Mutating a minibinder against Cmr5

The target is the CRISPR type III-B/RAMP module-associated protein Cmr5 from a Myxococcales bacterium.

Target sequence: MTGETIIAQLRPLRRELVLAAEEVIKYQGKMPERTQFSRLLNLCAEASCSEELENYLRYQAGRKGSNWKPEFVRKVIDGVSSVLNRLPQATDGTERDRLRVEAWRLYATYLRRSHIWREETTKRAKQGKPR

Starting binder sequence: MYERMKYIFENARDARELARLVIQQYDEVDFEDLRDIARDAARAAEERGEEGKARFAREFRRAVERILAGEDTESGIFRVIERAIRSQ

In silico complex, binder last:
Amino acid sequence: MTGETIIAQLRPLRRELVLAAEEVIKYQGKMPERTQFSRLLNLCAEASCSEELENYLRYQAGRKGSNWKPEFVRKVIDGVSSVLNRLPQATDGTERDRLRVEAWRLYATYLRRSHIWREETTKRAKQGKPR
Amino acid sequence: MYERMKYIFENARDARELARLVIQQYDEVDFEDLRDIARDAARAAEERGEEGKARFAREFRRAVERILAGEDTESGIFRVIERAIRSQ
Repeated sequence: MTGETIIAQLRPLRRELVLAAEEVIKYQGKMPERTQFSRLLNLCAEASCSEELENYLRYQAGRKGSNWKPEFVRKVIDGVSSVLNRLPQATDGTERDRLRVEAWRLYATYLRRSHIWREETTKRAKQGKPR
Repeated sequence: MYERMKYIFENARDARELARLVIQQYDEVDFEDLRDIARDAARAAEERGEEGKARFAREFRRAVERILAGEDTESGIFRVIERAIRSQ
């Protein structure tokens, strides 16, 4: 089954995807809302290729006032790209696209989880501060 | 994308459904267009007596206007959307 092959090929890279997502979430500027990370994750589930996801993020970065700031978008794309470059050379363009999209879906999952933890940690720090 | 967003504003049953649909799709429409869609939708909802939708459309329009003026970020839209989703 192609899905089982994808899972097996991505298994050695899952740590790297987590670490890339956690590093990106250290960004100190304005970040997207939780729902915006969920939106990205949903787009990963629908995408036919990773280029669709990159195009979406770059469009967001071009929208005046967007929470997807250009510097942050660059970090998001660069983070996952460094891991994707380790994927085996695919002999089939469909296989290449499936692997890259699934890697993005995992990465977006880790981005969303990391973002939630950062928000919760920040919230607790504010509640602990003197009035 | 413009026409889909316009359709959503025109055909949602109430403010809660409107907010749920908008949050899923609004980000593929330029902010200037969203302002115009929301303005027209608020006017139409007021004319039909759809007070919840009219209020949402006015609040959404104002959030977009602040973004365009550089006075707020996209998070202002999420505050409007989340309020409408949580209200009865």

All structures here are computer models, and every effect on binding is predicted by scoring them, not measured.

1. The first mutant combines V29R, E74D and S75D. Binder V29 hydrogen-bonds through its backbone to target R63, S75 hydrogen-bonds to target K30, E33 and N67, and E74 engages target Q36, R63, G65, S66 and N67. The combination is predicted to be strongly deleterious, and the starting design remains the current lead. No reliable binding mode emerges, though a shorter acid at 74 might struggle to reach so many partners.

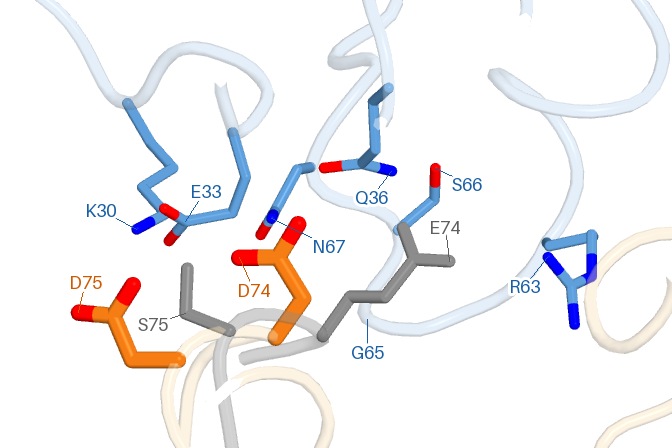
E74D and S75D laid onto the starting pose near target K30, E33, Q36 and R63, with old side chains gray, new ones orange and target residues blue. Throughout, dashed lines are the polar contacts of just the one model drawn; the text goes by what most predictions agree on, which may be fewer bonds.

2. I67Y replaces an isoleucine resting against target G65, while S75D again replaces the serine bonded to target K30, E33 and N67. This mutant is expected to be a much weaker binder. Its placement is uncertain, but the shared S75D falls under suspicion, since it could bring an acid up against target E33.

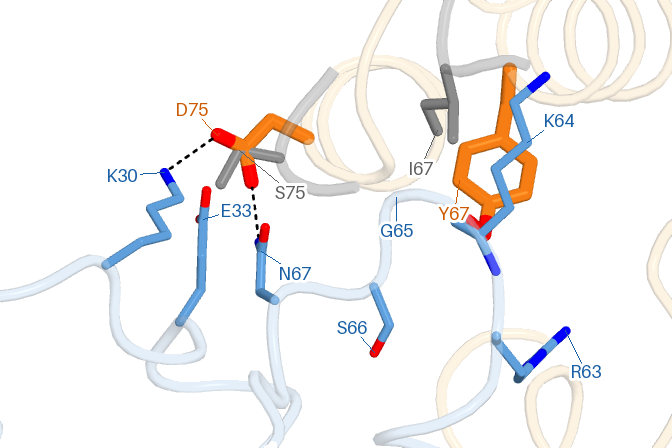
S75D and I67Y with target K30, E33, G65 and N67.

3. D27K, V29Y and E74T come next. Binder D27 forms a salt bridge with target R39 and also engages target Y56, Q60 and R63, while V29 and E74 both contact that R63. The mutations are predicted to destabilize the complex severely, and the binder finds no convincing orientation. Plausibly, removing two acids and adding a lysine suits this arginine-bearing surface poorly.

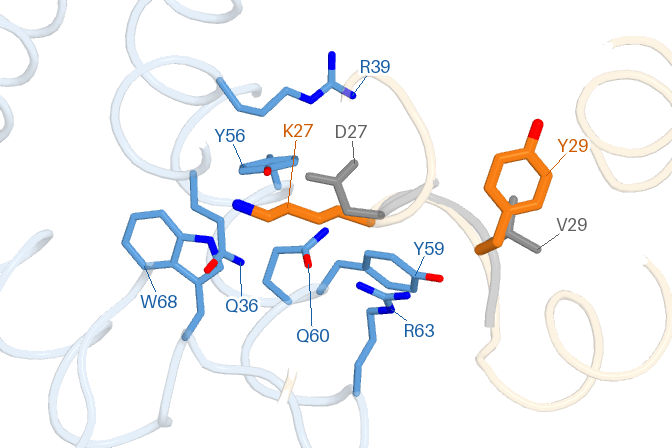
D27K and V29Y laid onto the starting pose near target R39, Y56, Q60 and R63.

4. E28P removes the binder's other salt bridge to target R39, and S75D alters the serine facing target K30, E33 and N67. The mutant is far inferior by the score. With no dependable model of the complex, the lost charge, the proline's backbone constraint and the aspartate all remain possible causes.

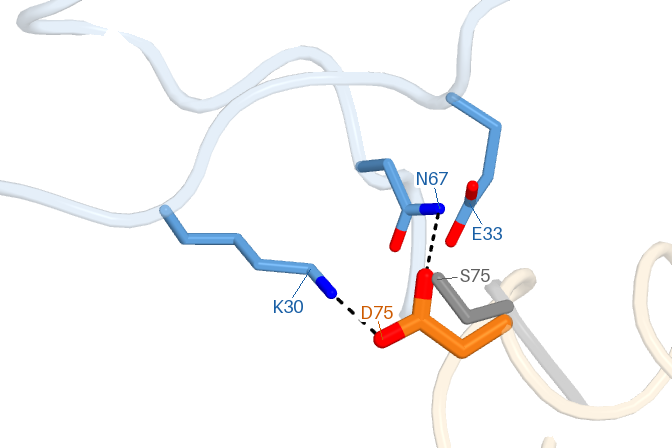
S75D with target K30, E33 and N67.

5. D30P changes a loop aspartate that hydrogen-bonds to target Y59, and F78L shrinks a helix residue lying against target E33, T35 and Q36. The pair is predicted to be beneficial, and both mutations pass into the current lead. P30 only grazes target Y59 and R63, while L78 still packs against target E33 and Q36. Binder T73 gains a hydrogen bond to target N67, and S75 settles against target E33. Proline may steady the loop, or leucine may let the helix sit closer; their contributions cannot be separated.

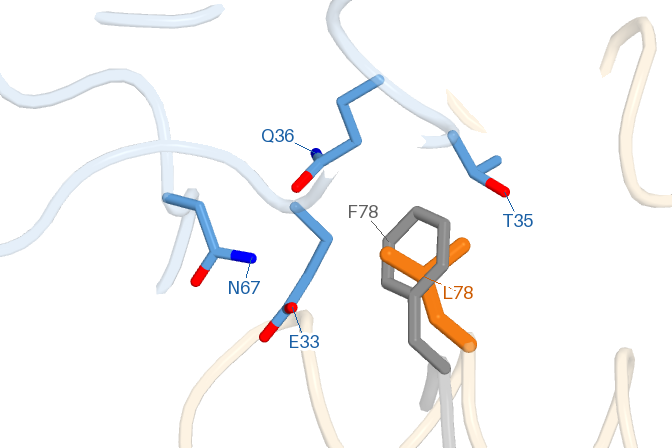
F78L with target E33, T35, Q36 and N67.

6. Y26F is paired with E28D. Binder Y26 brushes target Q36 and R63, and in the current lead E28 bridges to target R39, packs against target Y56 and makes a backbone hydrogen bond to target Y59. The mutant is expected to be a weaker binder. D28 keeps both polar interactions but loses the packing, and F26 skims only R63. Glutamate's extra length may therefore matter, although the missing tyrosine hydroxyl could contribute.

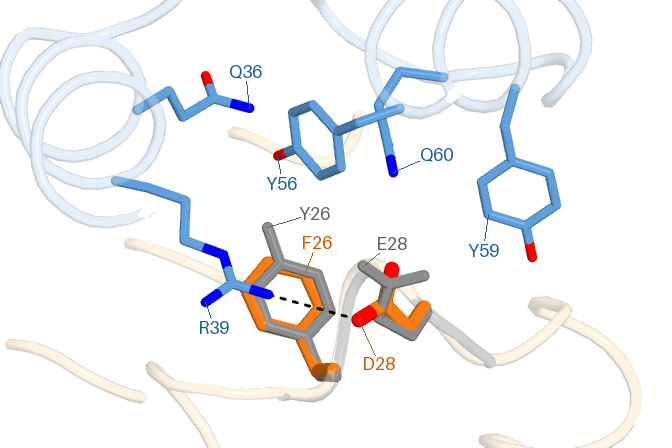
E28D and Y26F with target Q36, R39, Y56 and Y59.

7. F31S removes a ring lying against target R63 and K64, and E82D shortens an acid in slight contact with target T35. Together they are predicted to be neutral, and neither is kept. S31 scarcely reaches its neighbors and D82 has no steady partner. Binder E74 loses its salt bridge to target R63, but Y26 gains a backbone hydrogen bond there and I67 packs against target K64. Such compensation may make the ring dispensable.

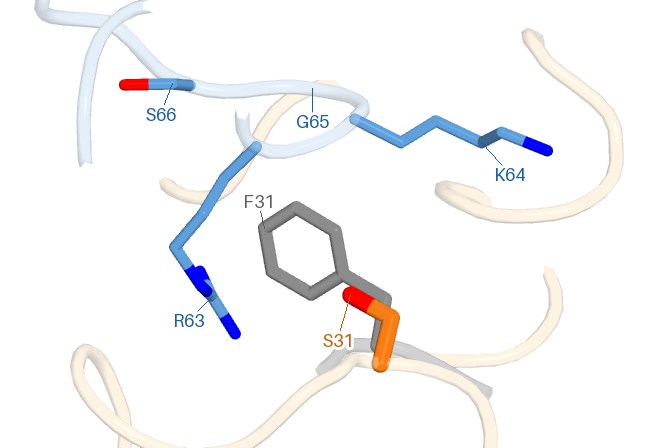
F31S with target R63, K64, G65 and S66.

8. This mutant carries Q24L, Q25R and S75D. Binder Q24 bonds through its backbone to target R39, Q25 lightly touches it, and S75 faces target K30, E33 and N67. The set is predicted to be highly deleterious. L24 preserves the backbone bond, but R25 brings positive charge near target R39. D75 forms a salt bridge with target K30 while sitting close to target E33, and binder E74 loses its bridge to target R63. The two like-charge pairings probably outweigh the new attraction.

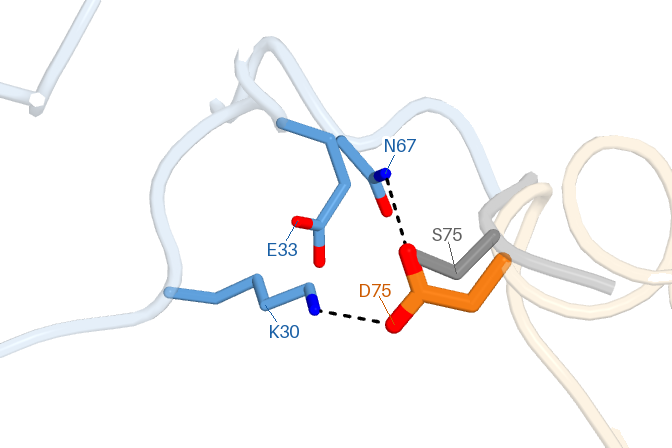
S75D with target K30, E33 and N67.

9. V29A, T73S and L78Q alter, respectively, a residue whose backbone bonds to target R63, a hydrogen-bond partner of target N67, and the leucine against target E33 and Q36. The mutant is inferior by the score. Yet all these interactions survive, and Q78 adds a hydrogen bond to target T35, so the contacts do not explain the decline.

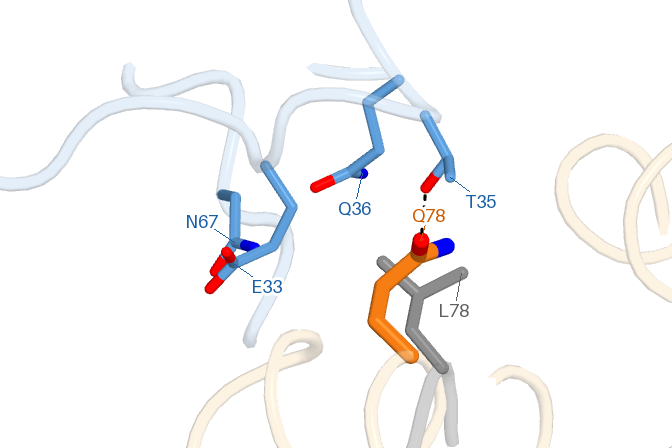
L78Q with target E33, T35, Q36 and N67.

10. D27Q neutralizes the aspartate held by target R39 and Y56, I67K puts a charge where the binder meets target G65, and T73Y enlarges the threonine bonded to target N67. These are predicted to destabilize the complex greatly. No trustworthy arrangement is found. As with D27K, losing the acid is a plausible cause, though neither substitution is tested alone.

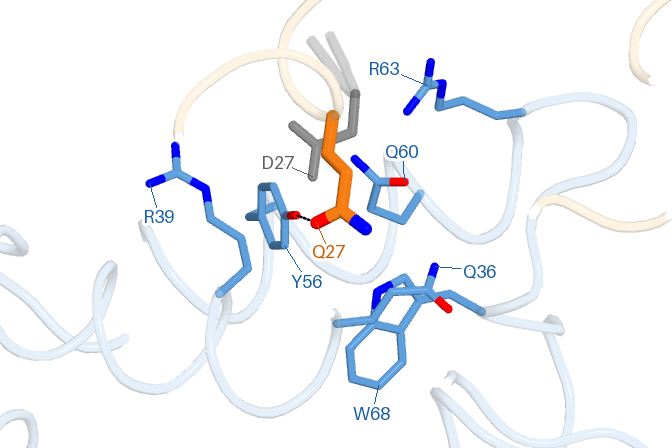
D27Q with target Q36, R39, Y56, Q60 and R63.

11. I23E changes an isoleucine packed against target T35, E28Q uncharges a partner of target R39, and L78Q revisits the leucine beside target E33 and Q36. A much weaker binder is expected. E23 and Q28 hardly reach the target, and binder D27 stops packing against target Q60. Q78 again bonds to target T35, apparently too little to repay a lost hydrophobic contact and salt bridge.

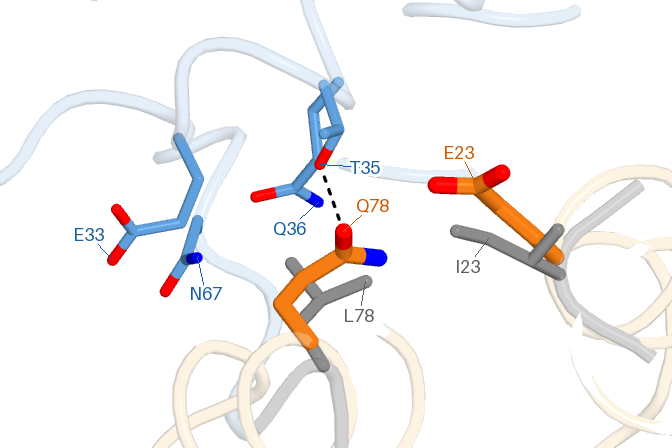
L78Q and I23E with target E33, T35 and Q36.

12. Y26D replaces the tyrosine that skims target Q36 and R63, and F31W enlarges the ring against target R63 and K64. The prediction is strongly deleterious. D26 has no lasting contact, while W31 keeps the R63 packing and hydrogen-bonds to the backbone of target K64. Despite some new contacts elsewhere, binder Q24 and E28 both lose their bonds to target R39, suggesting that the loop has shifted unfavorably.

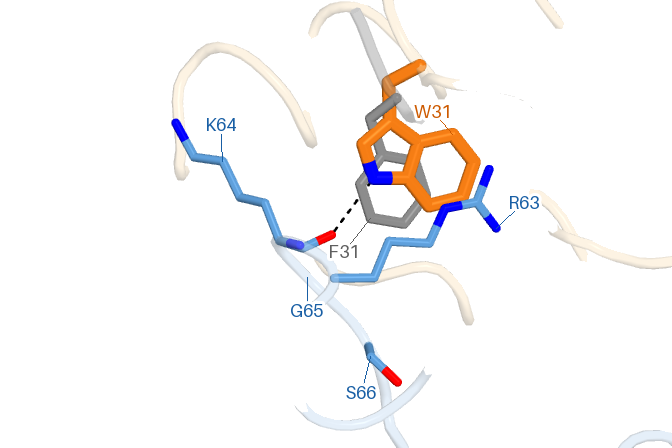
F31W with target R63, K64 and G65.

13. E28P replaces the glutamate spanning target R39, Y56 and Y59, and L78E charges the position against target E33 and Q36. By the score, this mutant is far inferior. P28 retains only the backbone bond to target Y59. E78 bridges to target R39 and bonds to target T35, but also lies against the acidic target E33. A salt bridge from this position seems a poor substitute for the one from the loop.

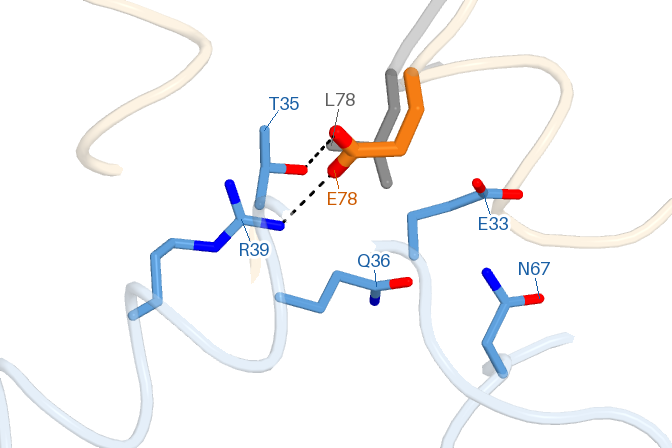
L78E with target E33, T35, Q36 and R39.

14. P30I, T73Q and E74N are made together. Binder P30 sits lightly against target Y59 and R63, T73 bonds to target N67, and E74 links target Q36 with the target loop from R63 to N67. The changes are predicted to destabilize the complex heavily, leaving no well-defined binding mode. Asparagine may be too short to maintain glutamate's network, though the other two mutations could share responsibility.

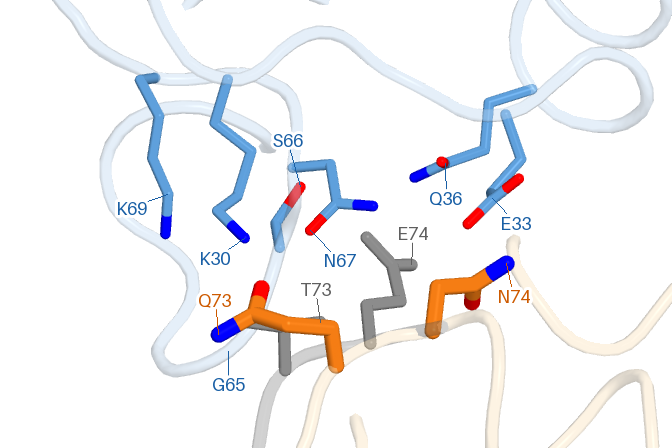
E74N and T73Q with target Q36, G65, S66 and N67.

15. L21E changes a residue with no steady target contact, S75E replaces the serine bonded to target K30, E33 and N67, and L78Q replaces the leucine against target E33 and Q36. The mutant is expected to be a far weaker binder. E21 stays off the interface and Q78 bonds to target T35. E75 pairs with target K30 but crowds target E33 and loses the N67 bond, so the difficulty at 75 probably lies in the charge, whatever the acid's length.

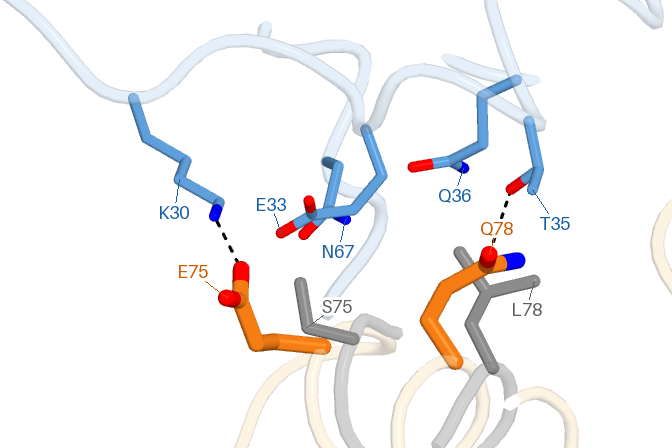
S75E and L78Q with target K30, E33, T35 and N67.

16. E28L and E74I make two glutamates hydrophobic: one contacts target R39, Y56 and Y59, the other target Q36, R63 and G65 through N67. This is predicted to be deleterious. L28 still packs against target Y56, and I74 keeps the backbone bond to target G65 and the packing against target S66. Both salt bridges and the side-chain hydrogen bonds disappear, and extra packing elsewhere seems insufficient to replace them.

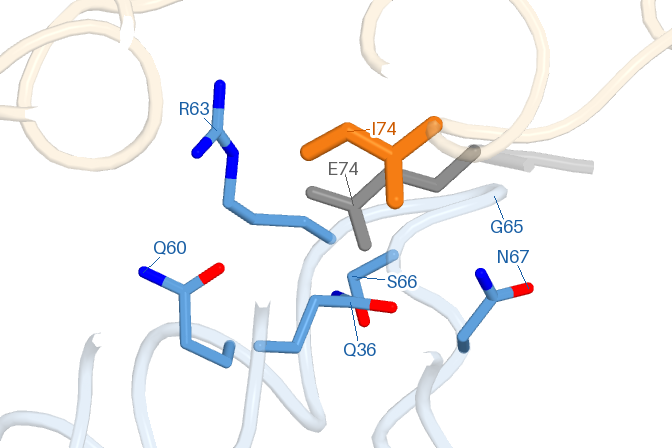
E74I with target Q36, R63, G65, S66 and N67.

17. Q25T, F31Y and T73V change a glutamine grazing target R39, the ring against target R63 and K64, and the threonine bonded to target N67. The trio is predicted to stabilize the complex, and this mutant becomes the current lead. Y31 keeps its packing and adds a hydrogen bond to the backbone of target K64, V73 rests on target G65, and T25 makes no steady contact. Binder Y26, I67 and L68 gain contacts with target R63 or K64, although E74 loses its bonds to target R63 and S66, and E28 its bond to target Y59. A closer fit around the target loop may explain the gain, but no mutation can be credited individually.

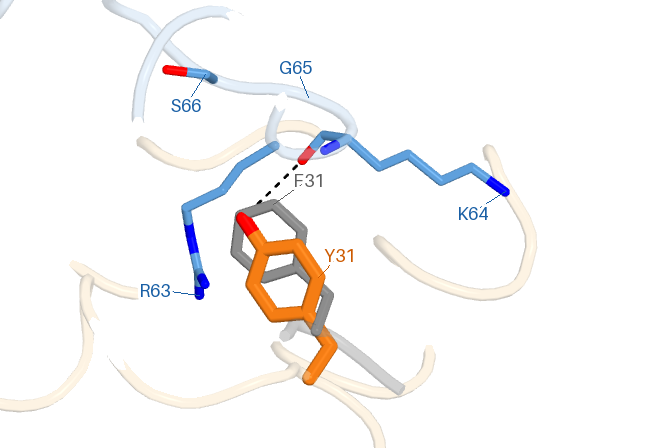
F31Y with target R63, K64, G65 and S66.

18. Y31W enlarges the ring against target R63 and K64, G70D adds an acid where glycine just reaches target K64, and E74S trims the glutamate contacting target Q36 and G65 through N67. The mutant is much inferior by the score. D70 bridges to target K64, and W31 bonds to that lysine's backbone but no longer packs against it. S74 holds only target G65, so the loss of glutamate's reach is a likely cost.

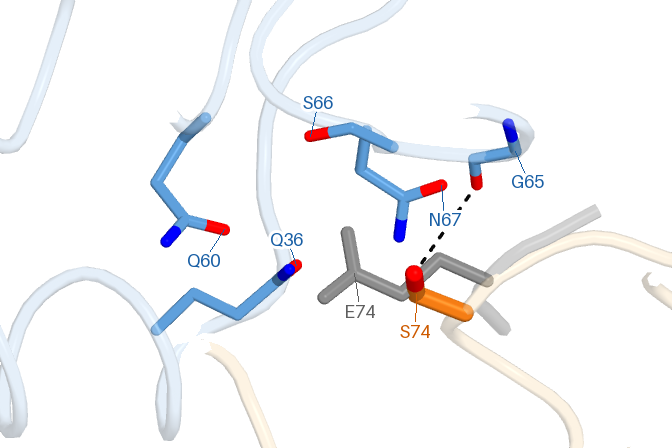
E74S with target Q36, G65, S66 and N67.

19. V73Y replaces the valine on target G65, and S75D the serine now bonded to target E33 and N67. The pair is predicted to be strongly deleterious. Y73 makes only glancing contact with target G65. D75 keeps the N67 bond and bridges to target K30, but again sits near target E33, so repulsion and poorer packing may both contribute.

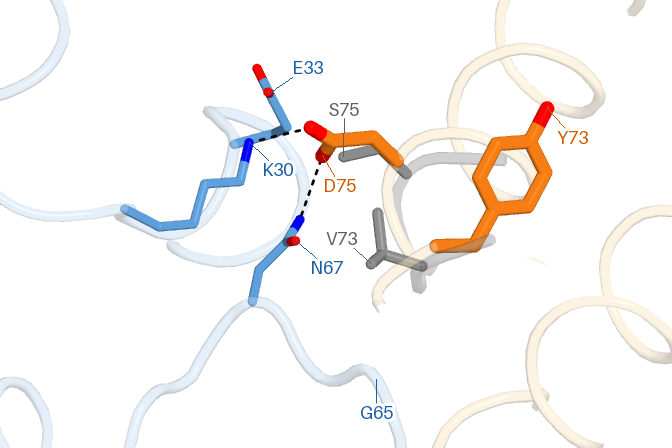
S75D and V73Y with target K30, E33, G65 and N67.

The best design overall is mutant 17, carrying Q25T, D30P, F31Y, T73V and F78L. It is expected to be a stronger binder than the starting design, and its interface is modelled with confidence.

Final binder sequence: MYERMKYIFENARDARELARLVIQTYDEVPYEDLRDIARDAARAAEERGEEGKARFAREFRRAVERILAGEDVESGILRVIERAIRSQ

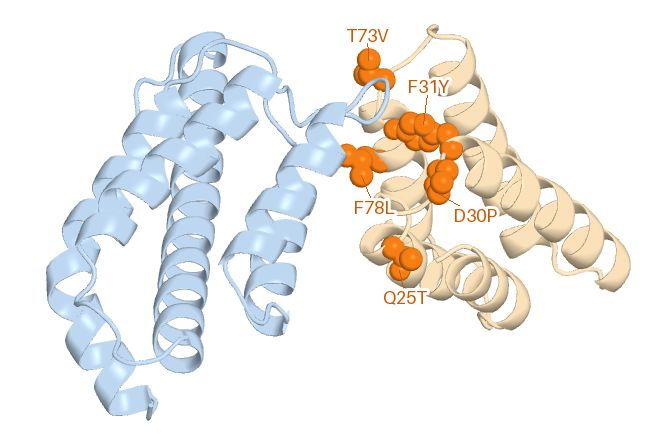
The final complex, with the target pale blue, the binder pale orange and side chains that differ from the start as orange spheres.

Because mutations come in groups, preferences at single positions are inferences. The predictions favor two acids facing target R39: aspartate at binder 27, which also engages target Y56 and Q60, and glutamate at 28, long enough to pack against Y56 as well. They favor glutamate at binder 74 for its reach across target Q36, S66 and the N67 backbone, while its salt bridge to target R63 appears dispensable. At binder 75 they favor a small, neutral hydrogen-bonding residue, serine, beside target E33 and N67.

Around this polar core, the models prefer modest hydrophobic side chains: binder I23 on target T35, L78 on target E33 and Q36, and V73 on target G65. Proline is accommodated at binder 30, and tyrosine at 31 offers both packing and a hydrogen bond at target K64. Backbone bonds from binder 24, 26, 27, 29, 68 and 74 complete the interface.

The predictions disfavor acids at binder 75 or 78 near target E33, positive charge near target R39, and shortening or neutralizing the acids at 27, 28 and 74. Mutants with tryptophan at 31, tyrosine at 73 or glutamine at 78 also fare poorly. An added salt bridge or hydrogen bond seems to offer little when it brings a like charge close or displaces an existing network.